# Designing a minibinder against a YlbF family regulator

Target, a YlbF family regulator from the Terrabacteria group: MNNKEKLLTDIKNDESVKRCHELERMIDENKEIKSLLNKKKHISKEMVAARHIGLTNTYNDYKRQYDEIDKEIAKYPFVNEYLELLDYLYNDLEIMTDYITSKINKELEN

Starting minibinder, 74 residues: SRLKKLVEAFKKFYERFEKALKEEAAADLPPDDDGSAPAERLIDMVEELIKKMGLPDAVEDVMLDLLEILRAAL

Structure prediction before any mutation:
Amino acid sequence: MNNKEKLLTDIKNDESVKRCHELERMIDENKEIKSLLNKKKHISKEMVAARHIGLTNTYNDYKRQYDEIDKEIAKYPFVNEYLELLDYLYNDLEIMTDYITSKINKELEN
Amino acid sequence: SRLKKLVEAFKKFYERFEKALKEEAAADLPPDDDGSAPAERLIDMVEELIKKMGLPDAVEDVMLDLLEILRAAL
């Protein structure tokens, strides 16, 4: 069994990856939750933009809306579990991303 | 504790990913007259591997977005 097949098998059997897929399915089946997550994502982008250009009142208004959405999301503990698992996986994703970028850049130098 | 074990497992996925990519690149990056084929072929290999890995959708999307940025830079 080559390293590619070992990798795919390890990911398929990983309990945290399995749990993330289960949670994604549950979220995809609930339109109210998807709407809340989409609104949170949109507001987060608007908050970043408002902070960059110094629109303090706009930022504070979006921050209030963001906090209200978090209260609604808190009614679904499994959504917070999913977000925590993703945050945890993202901590190591940077290493993988850096490796891919470095390898591709090395090929471009030649 | 469970979170720490997850980090250790994900680091192991990265190490296996690196080895798998090295094996495919060694077998399948022939010299080419136009000079750009190795970089484009490497991006294609990475994309195919990412799509098969079965990572969470949000993680897969970020990695595929990175590859499209790199492809556009060619």

Every structure and effect described here comes from computational prediction rather than measurement.

## The binder's three helices

Does the binder with F10Q+K19A+E48R hold the target more firmly than the starting design?

Result: Yes, more firmly in the prediction, and it becomes the current lead. The starting binder has no reliable placement. Now, on helix 1, Q10 rests against target I95 and A19 against target N3, while R48 on helix 2 makes no lasting contact. No single substitution can take the credit.

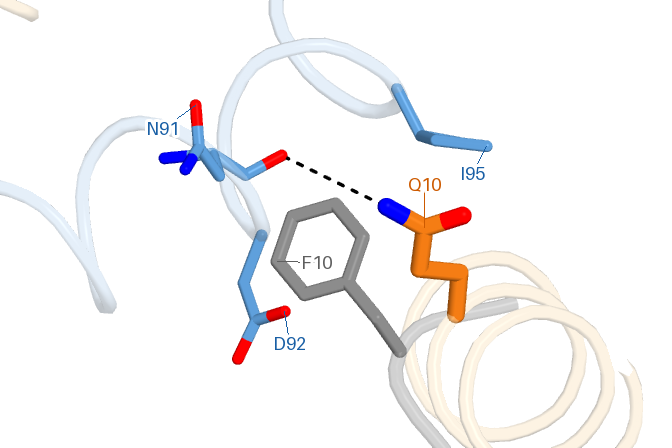
F10Q near target N91, D92 and I95, with the old binder overlaid on the new pose (old side chain gray, new orange, target residues blue). Throughout, dashed lines are the polar contacts of just the one model drawn; the discussion ignores those that don't recur across predictions.

Should we expect V59H to boost binding?

Result: Yes, a large boost is predicted, and V59H joins the current lead. On helix 3, V59 touches target L89, Y90 and L93. H59 trades Y90 for target L86 and hydrogen bonds to its backbone. A ring that both packs and hydrogen bonds plausibly anchors this leucine-rich patch better than valine can.

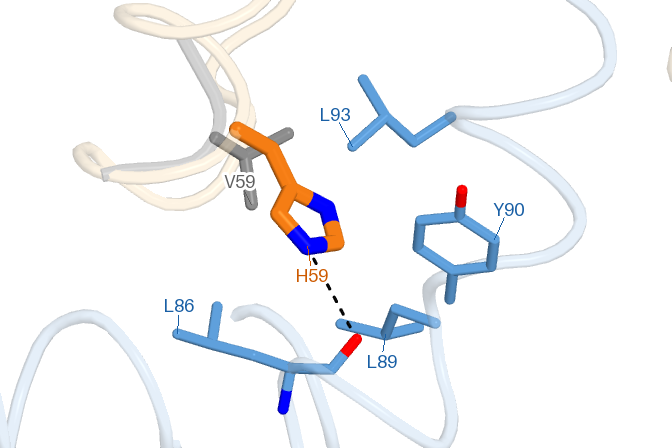
V59H among target L86, L89, Y90 and L93.

Does binding survive R16H+I50V intact?

Result: No, it is predicted to weaken. On helix 1, the salt bridge from R16 to target D10 becomes a hydrogen bond, and H16 packs against target L7. On helix 2, I50V loses a faint contact with target M96. Histidine is usually neutral, so the lost charge pair is a likely cause.

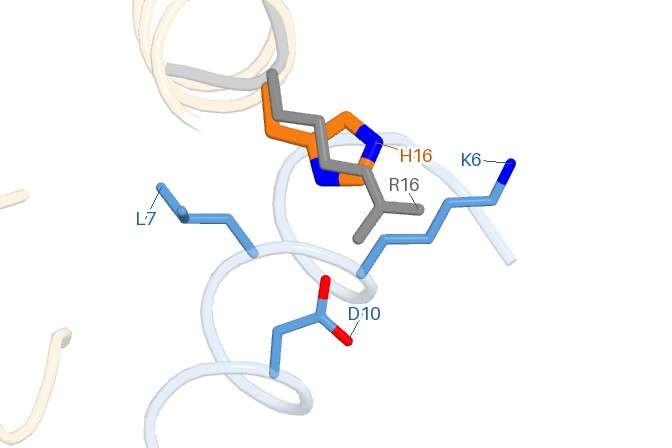
R16H beside target K6, L7 and D10.

Is there any binding benefit from G35P?

Result: None; it is a predicted liability. Neither residue at this loop position holds onto the target, but contacts change elsewhere, including loss of the hydrogen bond from binder E23 to target N3. Rigid proline may distort a loop that needs glycine's flexibility.

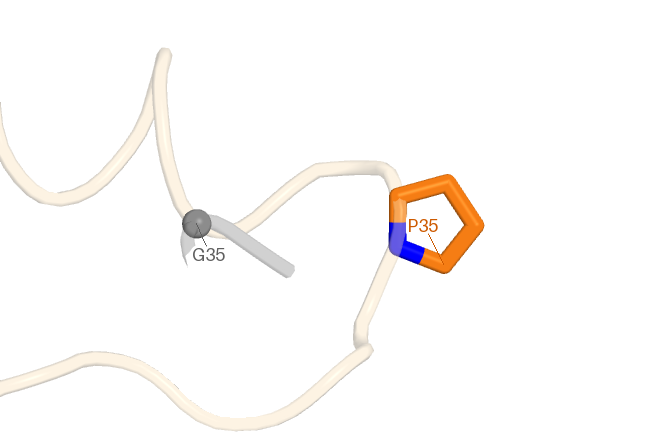
G35P, with the old binder overlaid on the new pose and no target residue nearby.

Would R16H alone make the binder better?

Result: Probably not; the prediction looks worse. H16 only grazes target N3, L7 and D10, and the salt bridge is gone. R16H therefore has a cost even without I50V, which suggests that this site wants a positive charge.

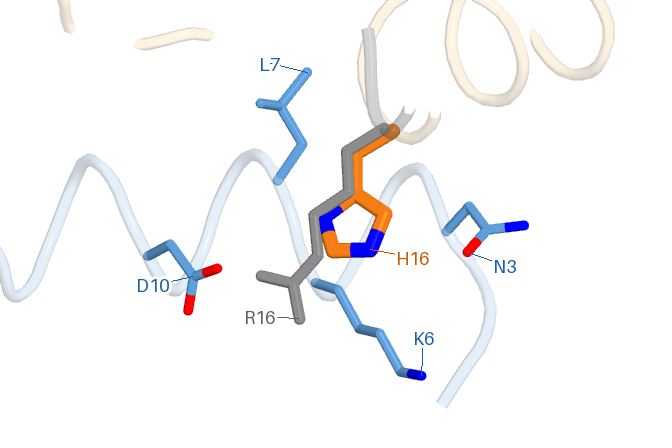
R16H near target N3, K6, L7 and D10.

## The target's C-terminal stretch and the start of binder helix 2

How does A58P+M63L alter the interaction with the target?

Result: The modelled interaction is greatly diminished. On helix 3, P58 keeps alanine's contact with target L86 and adds Y82. M63 spans target L93, M96, T97 and I100, whereas L63 reaches only L93 and M96. Branched leucine may fit this surface less well than flexible methionine, though the proline could also contribute.

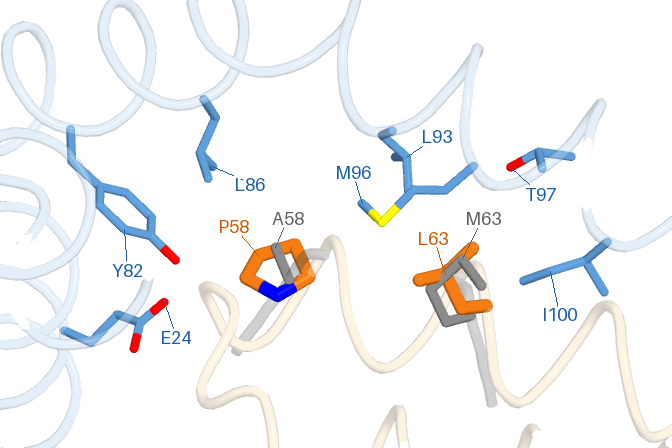
A58P+M63L with target residues including Y82, L86, L93, M96, T97 and I100.

Does A19E+L42R leave the target bound more firmly than the current lead does?

Result: No, far less firmly, by prediction. E19 touches target N3 just as alanine does. On helix 2, L42 lies against target K103 and I104; R42 keeps I104, loses K103 and forms a salt bridge with target E107. That bridge apparently cannot offset poorer hydrophobic packing, the new charge at binder position 19, or both.

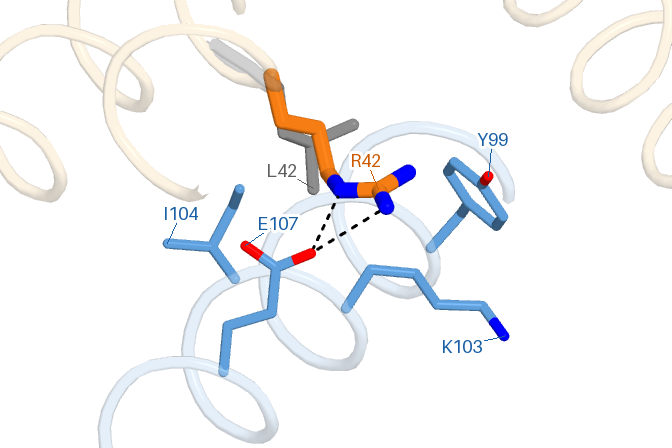
L42R near target Y99, K103, I104 and E107.

Is S36K likely to strengthen binding?

Result: No, expect essentially no change. Neither serine nor lysine at the start of helix 2 keeps contact with the target, so the added charge seems to have no partner. The current lead stays.

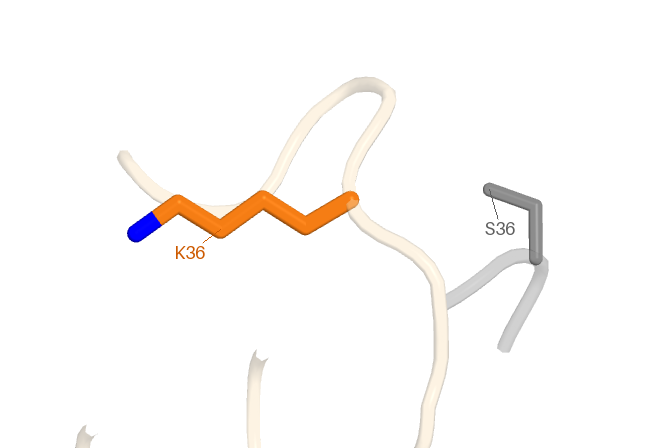
S36K, with the old binder overlaid on the new pose and no target residue in range.

## The target's N-terminal stretch

Does binding come through F13R+K52E intact?

Result: Yes, it is predicted to improve, and both substitutions enter the current lead. On helix 1, F13 packs against target L7, D92, I95 and M96. R13 instead forms salt bridges with target D10, D14 and D92 and touches I11. On helix 2, K52E turns a like-charge encounter with target K4 into a salt bridge. Both improve charge matching, but their shares of the gain are unknown.

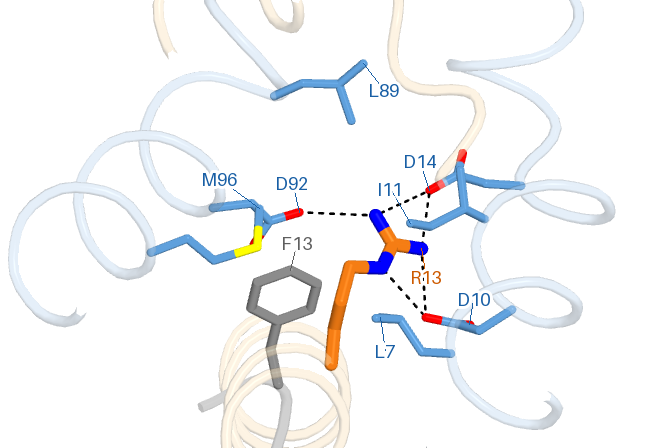
F13R among target residues including D10, I11, D14 and D92.

Does D57R bring any binding benefit?

Result: No predicted benefit and no harm, so it is not kept. D57, at the start of helix 3, sits near the similarly charged target E24 and D28. Arginine gains a salt bridge to D28, and both residues hydrogen bond to E24 through their backbone. That shared bond may matter more than the charge.

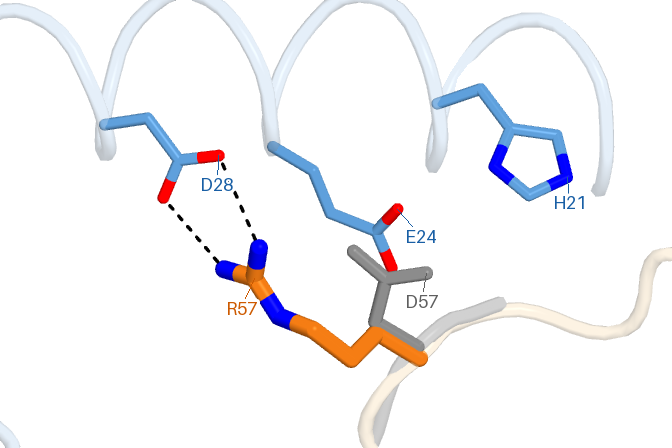
D57R beside target H21, E24 and D28.

Would E23R improve the binder?

Result: Probably not; it looks far worse in the model. On helix 1, E23 hydrogen bonds to both the side chain and backbone of target N3, while R23 finds no stable partner. Arginine's side chain cannot accept hydrogen bonds as glutamate's does, which probably releases this anchor.

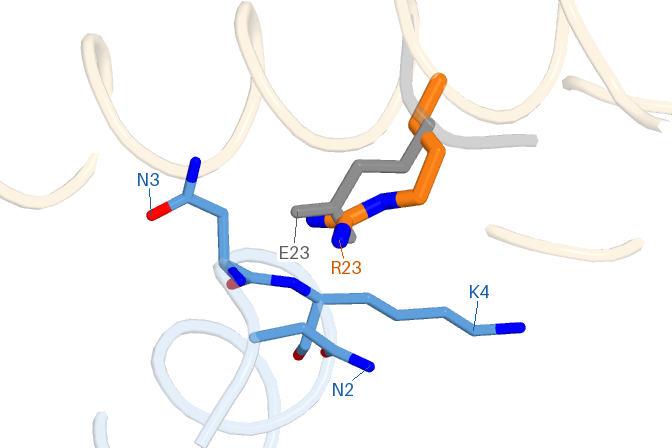
E23R near target N2, N3 and K4.

What does L49M+P56K do to the interaction?

Result: The predicted interaction is sharply diminished. On helix 2, L49 touches target K4 and L7, whereas M49 reaches target L7, L8, L93 and M96. In the following loop, P56 nestles against target V17, C20 and L86, but K56 merely brushes target E24. The binder also shifts position. Lost proline packing is a plausible cause, though either substitution could drive the shift.

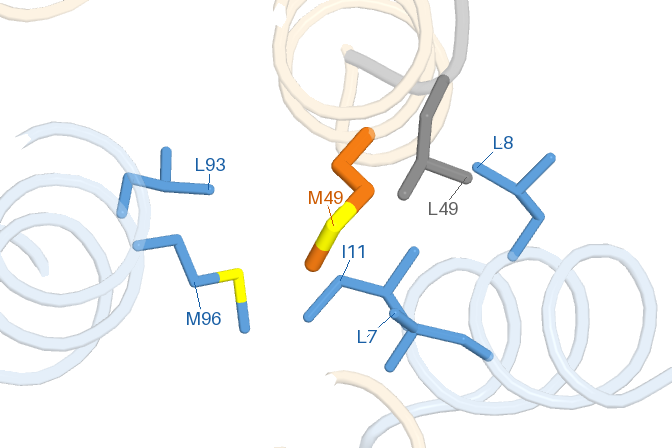
L49M near target L7, L8, I11, L93 and M96, with the old binder overlaid on the new pose.

Is the target held more firmly with P38D+L55A than with the current lead?

Result: No, the predicted hold is far weaker. In the current lead, P38 on helix 2 skims target E107, and loop residue L55 packs against target I11. The variant cannot be placed reliably, so its contacts are unknown. Alanine may leave a hydrophobic gap, and aspartate may repel target E107.

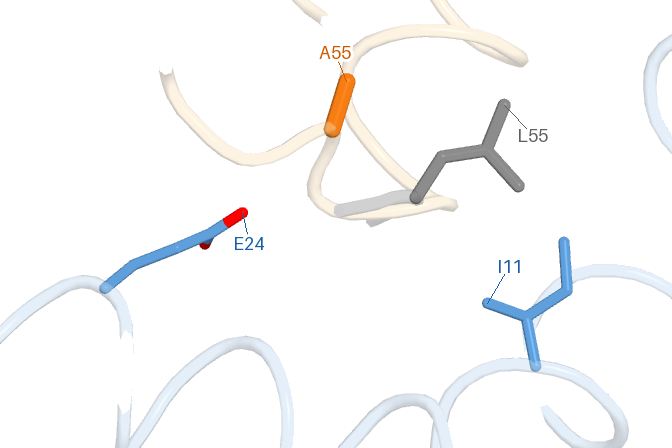
L55A near target I11 and E24, with the variant overlaid on the earlier pose.

## Around target Y99 and the interface edges

Should we expect a boost from Y14F?

Result: Yes, a boost is predicted, and Y14F joins the current lead. Both rings on helix 1 lie against target I95 and Y99, so the contacts do not explain the gain. Removing the hydroxyl may suit these largely nonpolar neighbours.

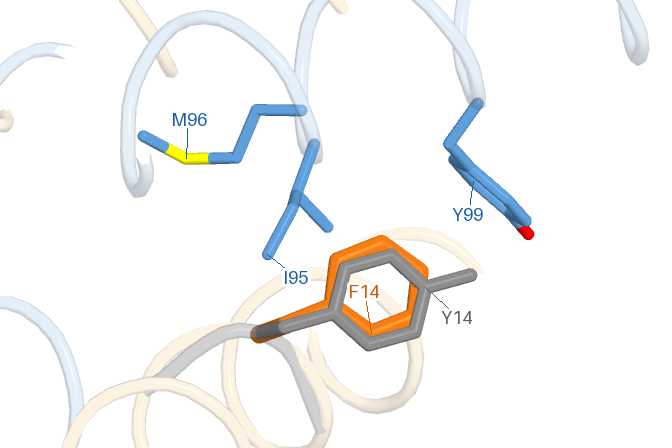
Y14F beside target I95, M96 and Y99.

Does binding stay intact with R16H+L21V?

Result: No, modelled binding weakens. H16 keeps the packing against target K6 and L7 but again swaps the salt bridge to D10 for a hydrogen bond. Binder R13 also loses its bridge to that aspartate. Further along helix 1, V21 retains leucine's contact with target Y99 and adds K103. The earlier designs point to R16H as the likelier cause.

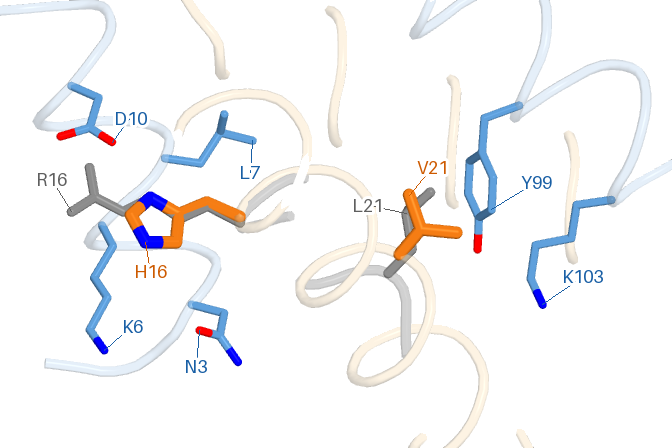
R16H+L21V with target residues including K6, L7, D10, Y99 and K103.

Is there anything to gain from P38S?

Result: Neither benefit nor harm is predicted, and proline stays. Serine replaces a glancing contact with target E107 with a hydrogen bond. Competition from water may leave that bond worth little.

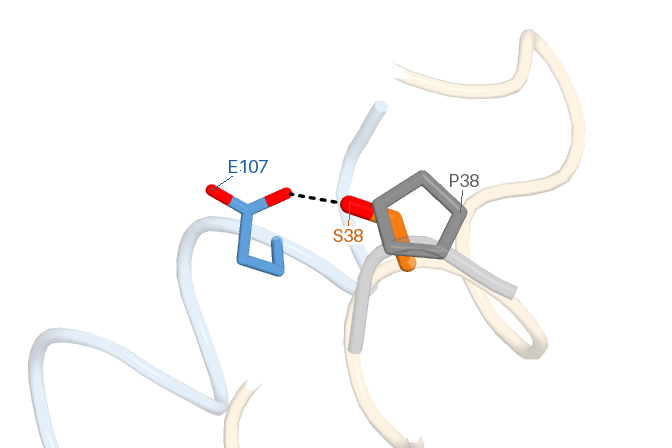
P38S beside target E107.

Would E18K+S36K make a better binder?

Result: Probably not; the prediction looks unchanged, and neither substitution is kept. Glutamate and lysine at position 18 of helix 1 both lean on target Y99, perhaps through their carbon chains, making charge unimportant. Binder position 36 again has no lasting contact.

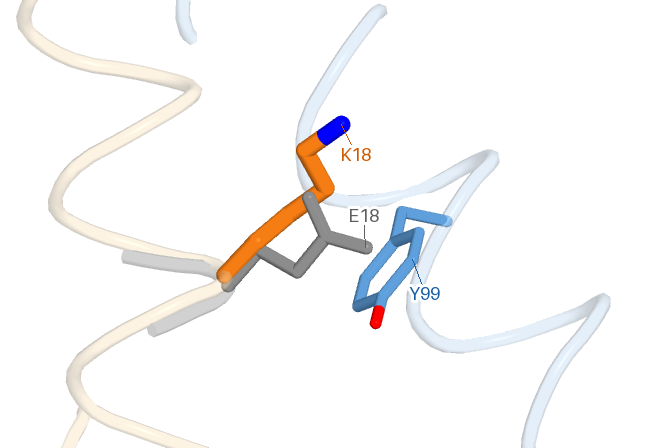
E18K beside target Y99.

How does L6A+L21M+A58R affect the interaction?

Result: The computed interaction is essentially unaltered, and the current lead stays. On helix 1, A6 nearly loses leucine's contact with target Y88, while M21 still meets target Y99. On helix 3, R58 touches target L86 as alanine does. These positions appear tolerant, although opposing effects could cancel.

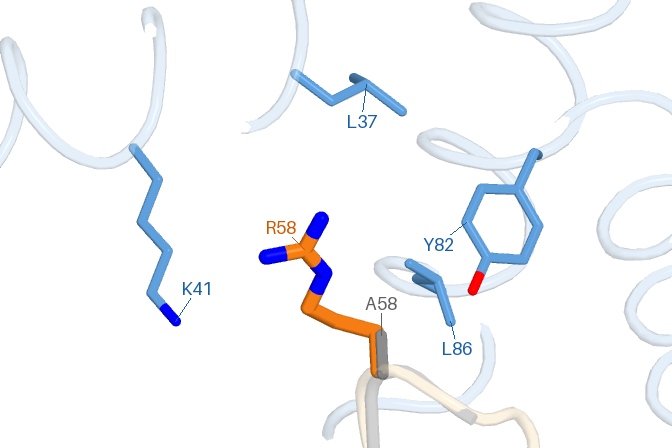
A58R near target L37, K41, Y82 and L86.

## The whole interface

The best design carries F10Q+F13R+Y14F+K19A+E48R+K52E+V59H. It has a confidently modelled interface and is predicted to bind far better than the start.

Final sequence: SRLKKLVEAQKKRFERFEAALKEEAAADLPPDDDGSAPAERLIDMVERLIKEMGLPDAHEDVMLDLLEILRAAL

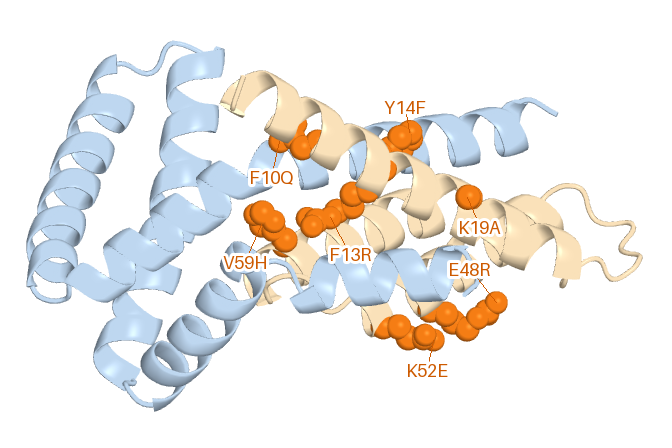
The final complex, with the target pale blue, the binder pale orange and side chains that differ from the start as orange spheres.

The predictions favor matched polar partners along the target's N-terminal stretch: binder R13 at target D10, D14 and nearby D92, binder R16 at target D10, binder E52 at target K4, and binder E23 at target N3.

They also favor hydrophobic packing from binder F14, F17, L42 and M63 along the target surface from L93 to I104. Binder H59 adds a hydrogen bond to the backbone of target L86, and the binder's L55 and P56 cover target I11, V17, C20 and L86. Binder positions 6, 18, 36 and 57 appear more forgiving.

The predictions argue against R16H, E23R and G35P individually, and against A58P+M63L, A19E+L42R, L49M+P56K and P38D+L55A as pairs. They favor preserving the existing hydrophobic contacts, and an extra salt bridge or hydrogen bond does not by itself ensure a better design.